How does an antibody grip a surface on which long, positively charged arginines lie among acidic, polar and oily groups? Burying a charge costs it its water, so the binder must offer suitable partners in return. The target posing this problem is an RNase A-like domain-containing protein from Bacillus.

Target sequence: VPGGGLGAHEARGGHLLERHVGKTDEELLQRLESDTRITGASTFTDRATAENIANNVLNNPRNQELIQNWLNNSRNNRPLALPYSGNEIIGRGIQRGSTTIEEMTNAKIILKKDANGKFILTGYPN

Starting antibody Fv: VH: EVQLLESGGGVVQPGGSLRLSCAASGFTSNNPPMNWVRQAPGRGLEWVSAIIGTRGSTYYADSVKGRFTISRDNSKNTLYLQMNSLRAEDTAVYYCAKEEALPTDYLDLLAIVYWGQGTLVTVSS VL: DIVMTQSPLSLPVTPGEPASISCRSSQSLLSSTGFDSLDWYLQKPGQSPQLLIYLADYRLSGVPDRFSGSGSGTDFTLKISRVEAEDVGVYYCMQGKKYPFTFGQGTRLEIK

Co-folded model of the target and the binder:
């Protein structure tokens, strides 16, 4: 994963590994009970899967162009969302108000920028 | 269209009990977060209680803990507030309020969007 | 509990002129989602509250674009670029980061 791996991004303030990797059903339900704003909770199957998806997204040439344009736009400090679409199960999730586990093939990787460049703020299957 | 209709308000003596109902319709999501918010006459808004999530976790303002109980009956799409040991300072209009997922740059996030018309509770000796 | 403090508490405004309402929280409202959990409500005379702005600066669909929100952390502002007669009422900020949710005291906006 560009940027020194998911661990390096987490050290800069990211939450992908903490919140969205290898979570149990109970951990997902607990997050829905404690976070007042979220509509669902999801997890990548494991760290290897999360690393593969993040690597795929960040090395995609179309995404690299979007990232460079976003970095060059000093007036835009909003996070950049990069979608991933696939046909293999890469994770699972639970929507608020449901007990049904949903298998997931898509994801988002969310980048944030600061004075030191960009890092992965978060990412999750959806 | 989401509609929230409160009922059950009235006049009670201090120490009395009252049960408020909020009939909800116009949405298909299961167990949306629901809130009670009150407003004493001539005063500002005060959040009272919420019920959230599939497991039905409940939260209360300190001023009502131990006296009020929020609950819901999903088969009737109805939210309740059981109010016991009522005090004069509980006199207020009570609003039922529903949270809704609203768009942002990359997530849909919840906010309190829909409000009923309110039901008046008067606690007087 | 997070204390929310609004100013001014009373805001007389000439129609067509701008208005600005400040809201300050005793703790940062920046949540783990990366958004500030600050919402703005208007309660028109005789009506229930209605949401105007969510998460500090997102305008609810159907709210006129003369309303805007700004700020982050502990300091937030609601602006009305040109006040109209229908804008009369009491404006509340509310933090939705932690239970219990808490409102500011309200700002009464009046014409003239």
């Amino acid at each position: 994963v560009p940027g020194g791996g998911l661990g390096a991004h987490e050290a800069r303030g990211g939450h992908l590994l903490e919140r969205h990797v290898g979570k149990t059903d109970e951990e997902l339900l607990q997050r829905l009970e404690s976070d007042t704003r979220i509509t669902g909770a999801s997890t990548f199957t494991d760290r290897a899967t999360a690393e593969n998806i993040a690597n795929n997204v960040l090395n995609n040439p179309r995404n690299q162009e979007l990232i460079q344009n976003w970095l060059n736009n000093s007036r835009n400090n909003r996070p950049l969302a990069l979608p991933y679409s696939g046909n293999e199960i890469i994770g699972r999730g639970i929507q608020r108000g449901s007990t049904t586990i949903e298998e997931m093939t898509n994801a988002k990787i969310i980048l944030k920028k600061d004075a030191n460049g960009k890092f992965i703020l978060t990412g999750y299957p959806n | 269209e989401v509609q929230l209709l409160e009922s059950g308000g009235g006049v009670v003596q201090p120490g009395g009990s009252l049960r408020l109902s909020c009939a909800a319709s116009g949405f298909t999501s299961n167990n949306p977060p629901m809130n009670w918010v009150r407003q004493a006459p001539g005063r500002g808004l005060e959040w009272v209680s919420a019920i959230i999530g599939t497991r039905g976790s409940t939260y209360y303002a300190d001023s009502v803990k131990g006296r009020f109980t929020i609950s819901r009956d999903n088969s009737k799409n109805t939210l309740y507030l059981q109010m016991n040991s009522l005090r004069a300072e509980d006199t207020a209009v009570y609003y039922c309020a529903k949270e809704e997922a609203l768009p942002t740059d990359y997530l849909d996030l919840l906010a309190i969007v829909y409000w009923g018309q309110g039901t008046l509770v008067t606690v007087s000796s | 509990d997070i204390v929310m403090t609004q100013s001014p508490l009373s805001l007389p405004v000439t129609p067509g002129e701008p208005a600005s309402i400040s809201c300050r929280s005793s703790q940062s409202l920046l949540s783990s989602t990366g958004f500030d959990s600050l919402d703005w409500y208007l309660q028109k005379p005789g009506q229930s509250p209605q949401l105007l702005i969510y998460l500090a600066d997102y305008r609810l669909s159907g709210v006129p674009d003369r309303f805007s929100g700004s700020g982050s952390g502990t300091d937030f502002t609601l602006k009305i670029s040109r006040v109209e007669a229908e804008d009369v009422g009491v404006y509340y900020c509310m933090q939705g980061k932690k239970y219990p949710f808490t409102f500011g005291q309200g700002t009464r906006l009046e014409i003239k």

All structures and binding effects here are model predictions, and experiments might show otherwise. Numbering runs sequentially along each chain. Antibody residues are marked VH or VL, and unmarked residues belong to the target. Each variant is compared with the template, the best design so far.

## Variant 1

What does VH Pro32Tyr + VL Ser32Pro do in CDR-H1 and CDR-L1?

Predicted binding is stronger, and this becomes the template. VH Tyr32 reaches Thr39, where proline had no steady partner. VL Pro32 rests against Arg19, giving up serine's hydrogen bonds to Arg19 and Asp35, while the VL Lys97 backbone gains one to Thr36. Closer packing may explain the gain, though neither replacement can be credited alone.

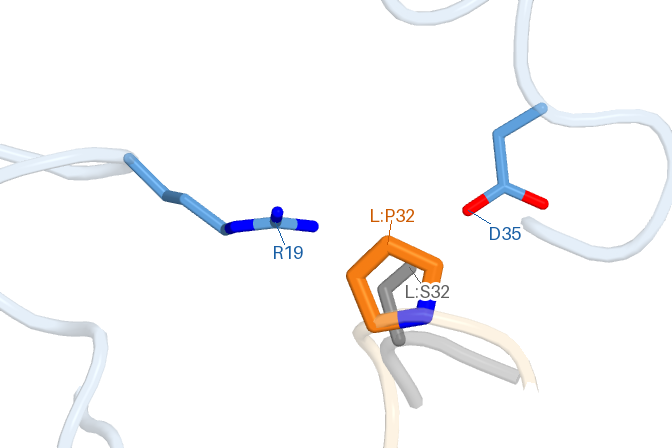
VL Ser32Pro is shown near Arg19 and Asp35, with the old side chain gray, the new one orange and target residues blue. Each close-up shows one of several predicted models, with close polar atoms joined by dashes; only those that persist from model to model count as bonds in the text.

## Variant 2

How does VL Ser37Thr + VL Leu55Arg fare in CDR-L1 and CDR-L2?

It gives much weaker predicted binding. In the template, VL Ser37 hydrogen-bonds to Arg37 and VL Leu55 lies against it. The variant cannot be placed reliably, so its contacts are unknown, but a new positive charge could repel Arg37.

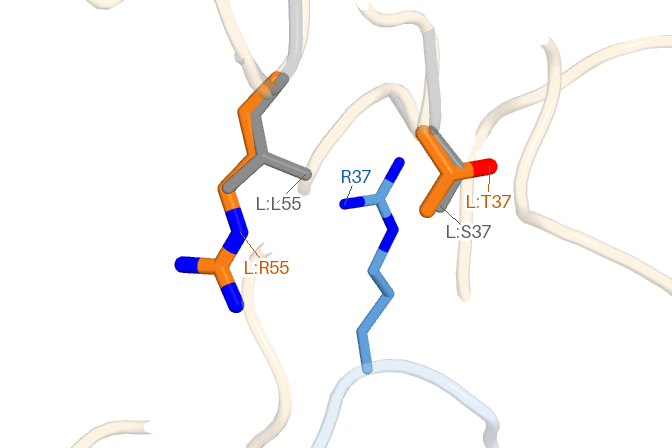
VL Leu55Arg and VL Ser37Thr are overlaid on the template's pose beside Arg37.

## Variant 3

What about VH Glu99His + VL Leu55Arg, in CDR-H3 and CDR-L2?

Again, predicted binding is much weaker, with no dependable binding geometry. The original VH Glu99 only grazes Thr36. Suspicion falls on the recurring VL Arg55, although removing an acid may also hurt against so basic a site.

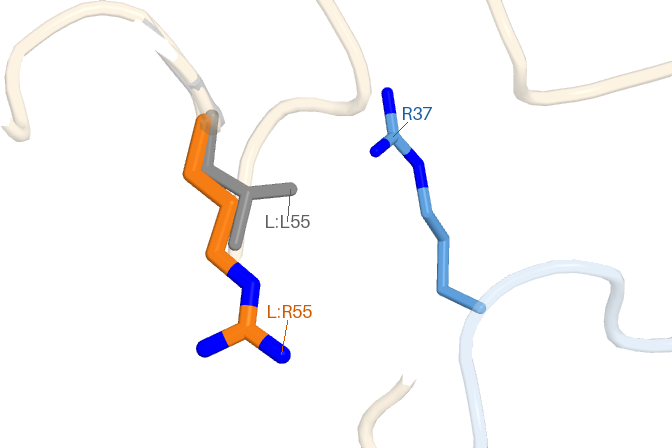
VL Leu55Arg is overlaid on the template's pose beside Arg37.

## Variant 4

What follows from VH Pro33Ile + VH Tyr106His, in CDR-H1 and CDR-H3?

Predicted binding weakens. VH Ile33 meets Arg96 as proline did. VH His106 still touches Pro79 and Ile110 but lacks the backbone hydrogen bonds from this position to Lys108 and Tyr124, and VH Thr54 loses its packing with Gly97. A smaller, more polar ring may seat the loop less well.

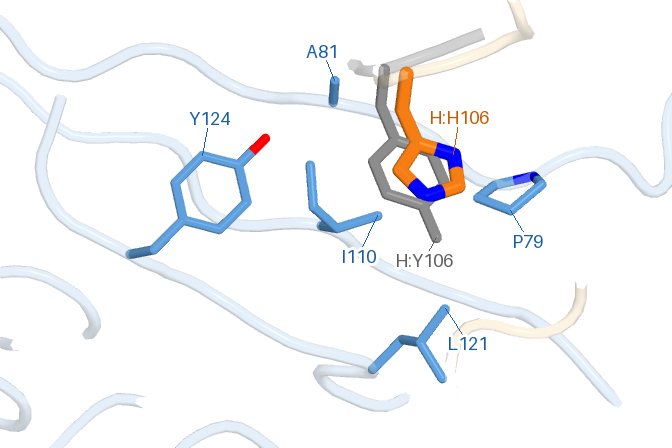
VH Tyr106His is shown with Pro79, Ala81, Ile110, Leu121 and Tyr124.

## Variant 5

How does VH Tyr106Phe + VL Ser37His, in CDR-H3 and CDR-L1, affect binding?

The prediction is much weaker binding. VH Phe106 keeps most of tyrosine's contacts and adds Ala81, but loses the backbone bond to Tyr124. VL His37 presses against Arg37 without serine's hydrogen bond, and VL Leu55 loses hold of that arginine. Crowding there is a plausible cause.

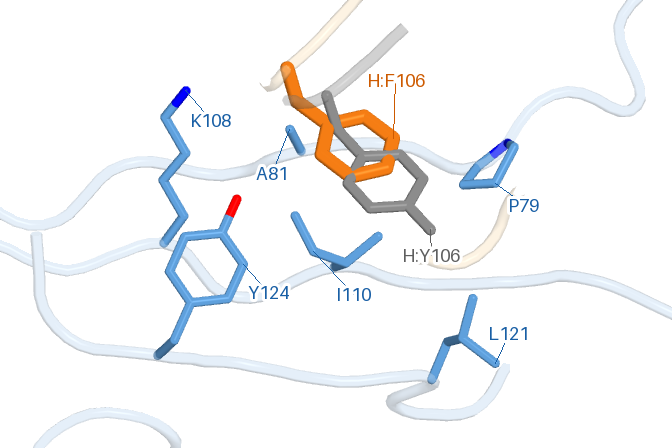
VH Tyr106Phe is shown with Pro79, Ala81, Lys108, Ile110, Leu121 and Tyr124.

## Variant 6

What is the effect of VH Thr54Ile + VH Leu107Phe, in CDR-H2 and CDR-H3?

Predicted binding is weaker. Threonine hydrogen-bonds to the Gly97 backbone, whereas VH Ile54 has no hydroxyl and hardly reaches it. VH Phe107 retains leucine's contact with Tyr124, but neighbouring VH Tyr106 loses its backbone bond to Lys108. Either lost bond could contribute.

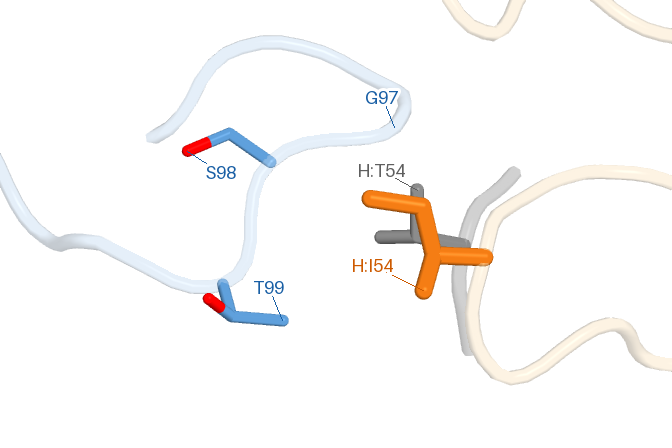
VH Thr54Ile is shown beside Gly97, Ser98 and Thr99.

## Variant 7

What happens with VL Ser37Val + VL Leu38Arg, both in CDR-L1?

Much weaker binding is predicted. VL Val37 touches Arg37 but cannot supply serine's hydrogen bond. VL Arg38 finds no stable partner, where leucine brushed Arg37. VL Leu55 also parts from Arg37, and VH Tyr106 from Lys108. Lost polar bonding and added positive charge may both disturb the arginine's surroundings.

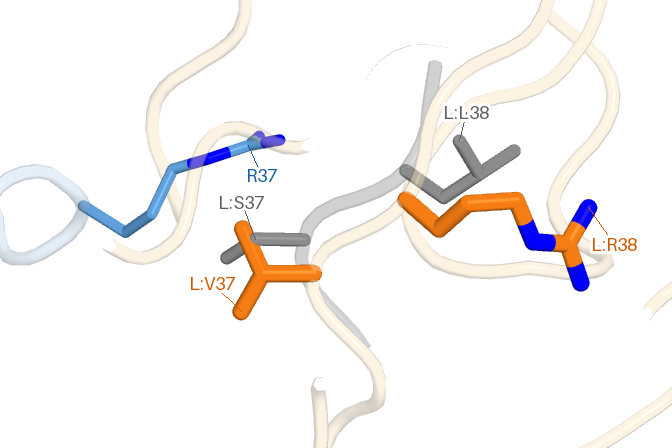
VL Ser37Val and VL Leu38Arg are shown near Arg37.

## Variant 8

How does CDR-H3 respond to VH Tyr106Gln + VH Leu109Ser?

Predicted binding becomes much weaker. VH Gln106 stays against Pro79 and Ile110 without the backbone bonds to Lys108 and Tyr124. Leucine covered Arg37 and Ile38, but VH Ser109 scarcely reaches the arginine. Both replacements remove nonpolar surface, which probably loosens the loop's fit.

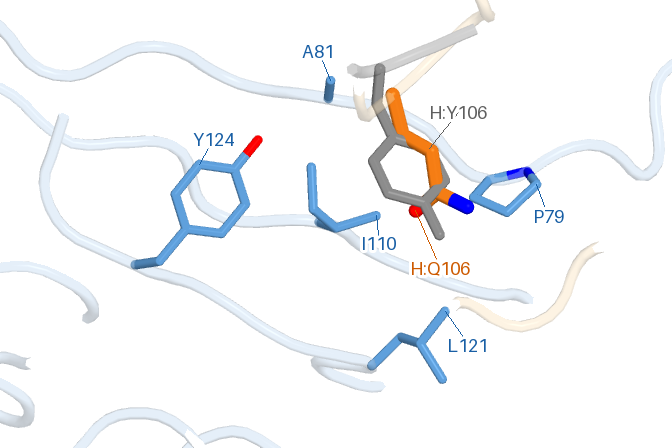
VH Tyr106Gln is shown with Pro79, Ala81, Ile110, Leu121 and Tyr124.

## Variant 9

What does VH Ile52Ser + VL Gly34Asp do in CDR-H2 and CDR-L1?

This pair has stronger predicted binding and becomes the template. VL Asp34 hydrogen-bonds to His15, where glycine had no lasting contact. VH Ser52 only skims Arg96, much as isoleucine skimmed Arg96 and Glu33. The new bond is the more visible explanation, but the replacements are not tested separately.

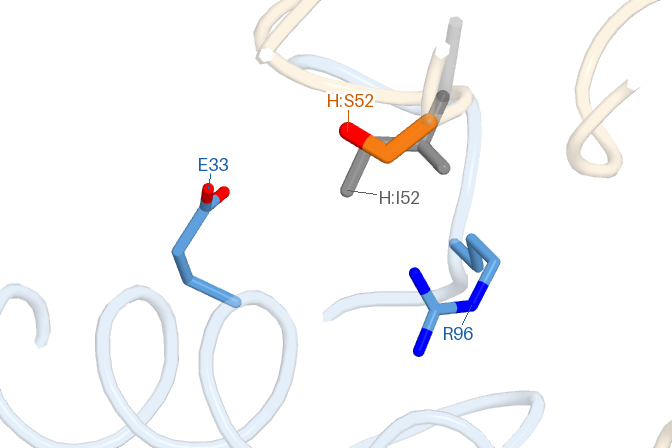
VH Ile52Ser is shown near Glu33 and Arg96.

## Variant 10

How does VH Tyr106Leu + VL Tyr58Ile fare in CDR-H3 and CDR-L2?

Binding is predicted to be weaker. VH Leu106 keeps Pro79, Ile110 and the backbone bond to Tyr124, and adds Leu121, but loses the bond to Lys108. VL Ile58 drops tyrosine's faint contact with Arg78. Although VH Thr54 gains Ser98 and Thr99, the extra packing apparently does not compensate.

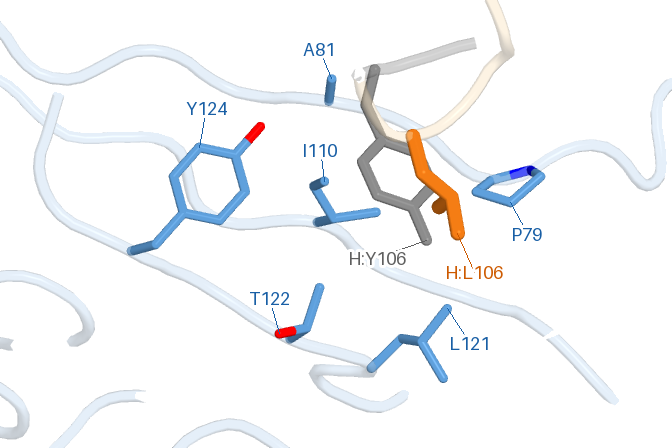
VH Tyr106Leu is shown with Pro79, Ala81, Ile110, Leu121, Thr122 and Tyr124.

## Variant 11

What comes of VH Ser52Thr + VL Pro32Tyr, in CDR-H2 and CDR-L1?

Predicted binding is about the same, so the template stays. VH Thr52 brushes Glu33 instead of Arg96. VL Tyr32 leans on Arg19, whereas proline in this template leans on Asp35. Both keep a backbone hydrogen bond to Arg19, which may explain the tolerance.

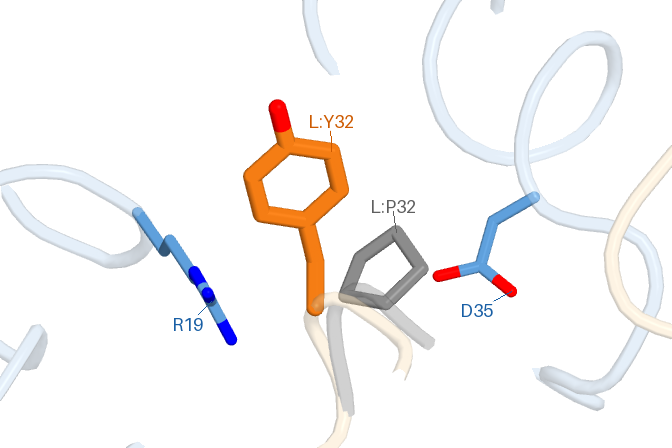
VL Pro32Tyr is shown near Arg19 and Asp35.

## Variant 12

What does VH Tyr32Leu + VH Leu109Val do in CDR-H1 and CDR-H3?

The result is weaker predicted binding. VH Leu32 no longer holds Thr39, while VH Val109 loses Ile38 and only grazes Arg37. VH Leu107 also leaves Tyr124, though VL Tyr58 now engages Arg78. Both new side chains are nonpolar, so insufficient reach seems the likely problem.

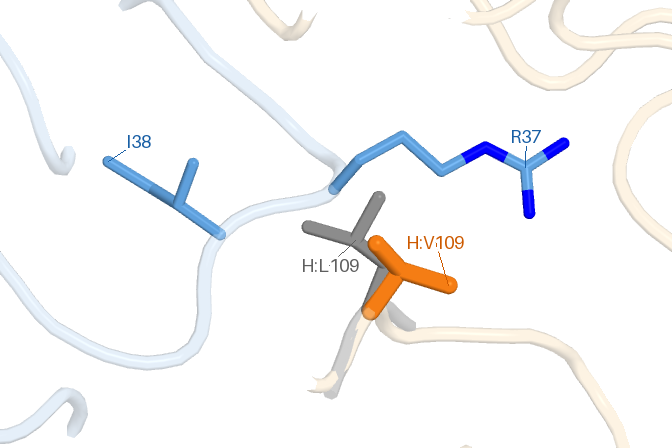
VH Leu109Val is shown beside Arg37 and Ile38.

## Variant 13

What follows from VH Ser57Pro + VL Asp39Val, in CDR-H2 and CDR-L1?

Weaker binding is predicted. Glu33 loses hydrogen bonds from VH Ser57 and VH Tyr59. Arg37 loses its salt bridge with VL Asp39 and its contacts with VL Ser37 and VL Leu55. Neither new residue engages the target. VH Glu99 and the VL Gly96 backbone now bind Arg37, seemingly an incomplete repair.

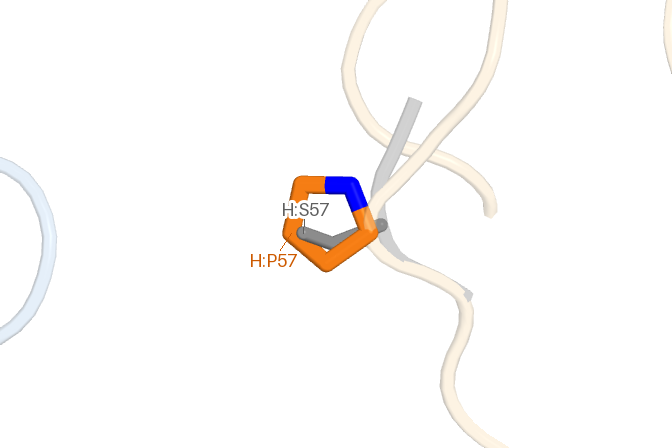
VH Ser57Pro is shown with the template overlaid on the variant's pose and no target residue close enough to draw.

## Variant 14

How does VH Ala101Val + VL Leu55Pro, in CDR-H3 and CDR-L2, affect binding?

Predicted binding is weaker. VH Val101 meets Thr39 more fully than alanine did, but VH Tyr32 loses that contact, perhaps through competition. VL Pro55 still touches Arg37, and VL Tyr58 gains Arg78. Meanwhile VH Asp105 leaves Pro79 and VH Tyr106 loses its Lys108 bond, suggesting that CDR-H3 shifts.

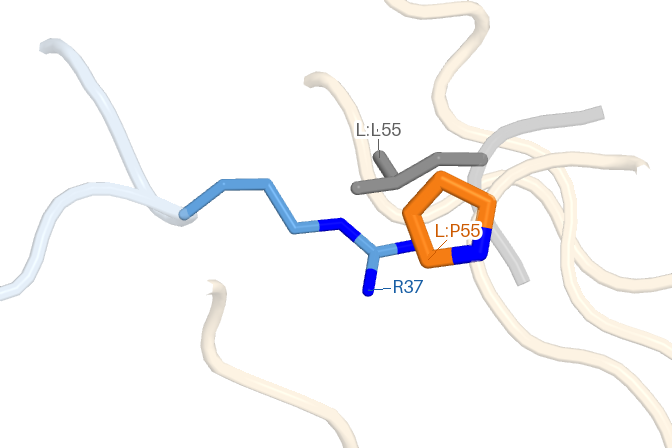
VL Leu55Pro is shown beside Arg37.

## Variant 15

What happens with VH Ser52Asp + VL Ser37Pro, in CDR-H2 and CDR-L1?

Predicted binding hardly changes, and the template is retained. VH Asp52 turns a marginal contact with Arg96 into a salt bridge. VL Pro37 nestles against Arg37 and hydrogen-bonds to it through the backbone, as VL Gly96 now does, so serine's hydroxyl appears dispensable here. Glu33 exchanges hydrogen bonds from VH Ser57 and VH Tyr59 for a salt bridge with VH Arg55. Gains and losses may cancel.

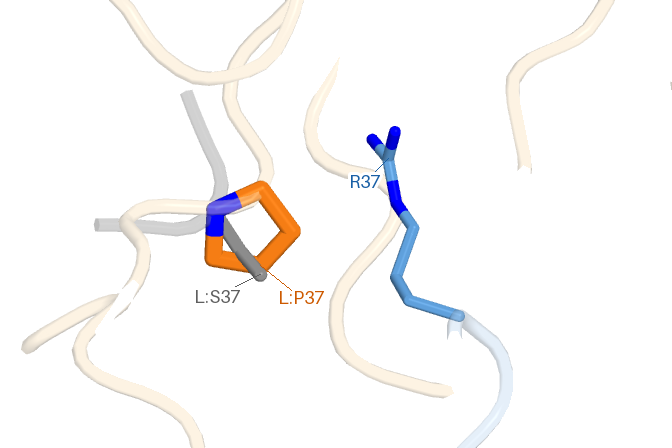
VL Ser37Pro is shown beside Arg37.

## Variant 16

What is the effect of VH Leu107Ala + VL Asp34Gly, in CDR-H3 and CDR-L1?

The pair weakens predicted binding. VH Ala107 is too short to cover Tyr124 as leucine does, and restoring VL Gly34 removes the hydrogen bond to His15. This fits a useful role for the aspartate, though the lost packing could also account for it.

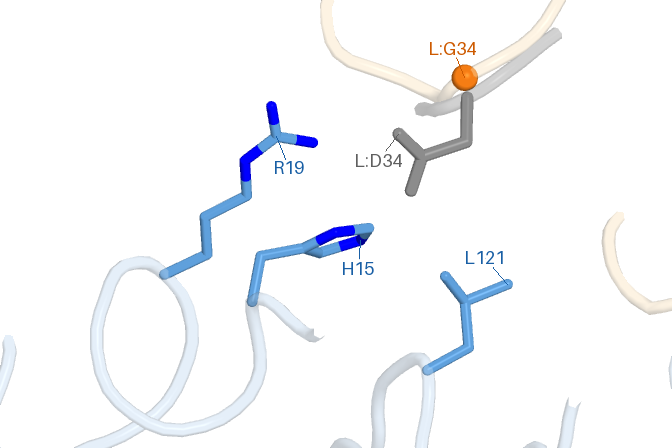
VL Asp34Gly is shown with His15, Arg19 and Leu121.

## Variant 17

How does VH Ser57Asn + VL Thr33Tyr fare in CDR-H2 and CDR-L1?

Predicted binding is essentially unchanged, leaving the template in place. VH Asn57 preserves the hydrogen bond to Glu33. Where threonine made only glancing contacts, VL Tyr33 lies against Arg19 and Thr122 and hydrogen-bonds to His20 and Arg31. However, VL Pro32 loses its Arg19 bond, and VL Asp34 trades its His15 bond for a Lys112 salt bridge. The loop seems to rearrange without net benefit.

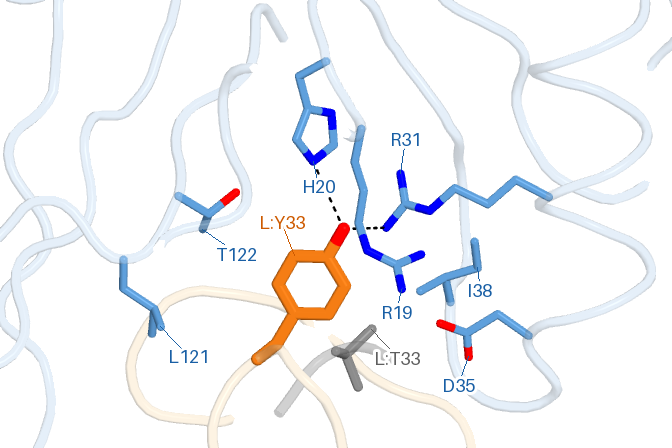
VL Thr33Tyr is shown with Arg19, His20, Arg31, Asp35, Ile38, Leu121 and Thr122.

## What the predictions favor

Variant 9 is the best design, carrying VH Pro32Tyr + VH Ile52Ser + VL Ser32Pro + VL Gly34Asp. Its predicted binding is much stronger than the starting antibody's, and its interface is modelled with confidence.

Final sequence: VH: EVQLLESGGGVVQPGGSLRLSCAASGFTSNNYPMNWVRQAPGRGLEWVSAISGTRGSTYYADSVKGRFTISRDNSKNTLYLQMNSLRAEDTAVYYCAKEEALPTDYLDLLAIVYWGQGTLVTVSS VL: DIVMTQSPLSLPVTPGEPASISCRSSQSLLSPTDFDSLDWYLQKPGQSPQLLIYLADYRLSGVPDRFSGSGSGTDFTLKISRVEAEDVGVYYCMQGKKYPFTFGQGTRLEIK

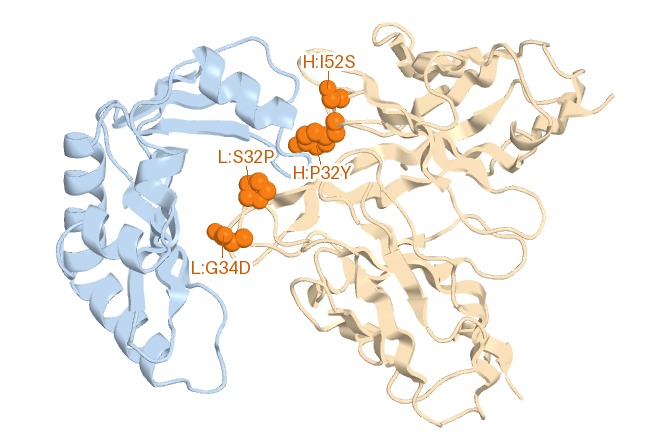
The final complex is shown with the target pale blue, the antibody pale orange and side chains differing from the start as orange spheres.

Because replacements come in pairs, preferences at single positions remain inferences. The predictions favor enclosing Arg37 with an acid at VL 39, a compact hydrogen-bonding residue at VL 37, leucines at VL 55 and VH 109, and the backbone of VH Leu110. Beside it, Thr36 rests against VL Tyr99 and VL Phe101.

They also favor tyrosine at VH 106 against Pro79 and Ile110, with its backbone bonded to Lys108 and Tyr124; every variant replacing it has weaker predicted binding. Side chains with enough reach suit VH 107 against Tyr124 and VH 32 against Thr39. Around the edge, acids at VL 34 and VH 105 suit His15 and Arg78, while hydrogen-bond donors at VH 54, 57 and 59 serve Gly97 and Glu33. VL 32, VL 33 and VH 52 appear more tolerant.

The changes to avoid are adding positive charge or crowding near Arg37, shortening the CDR-H3 leucines, and gaining new contacts at the expense of established hydrogen bonds.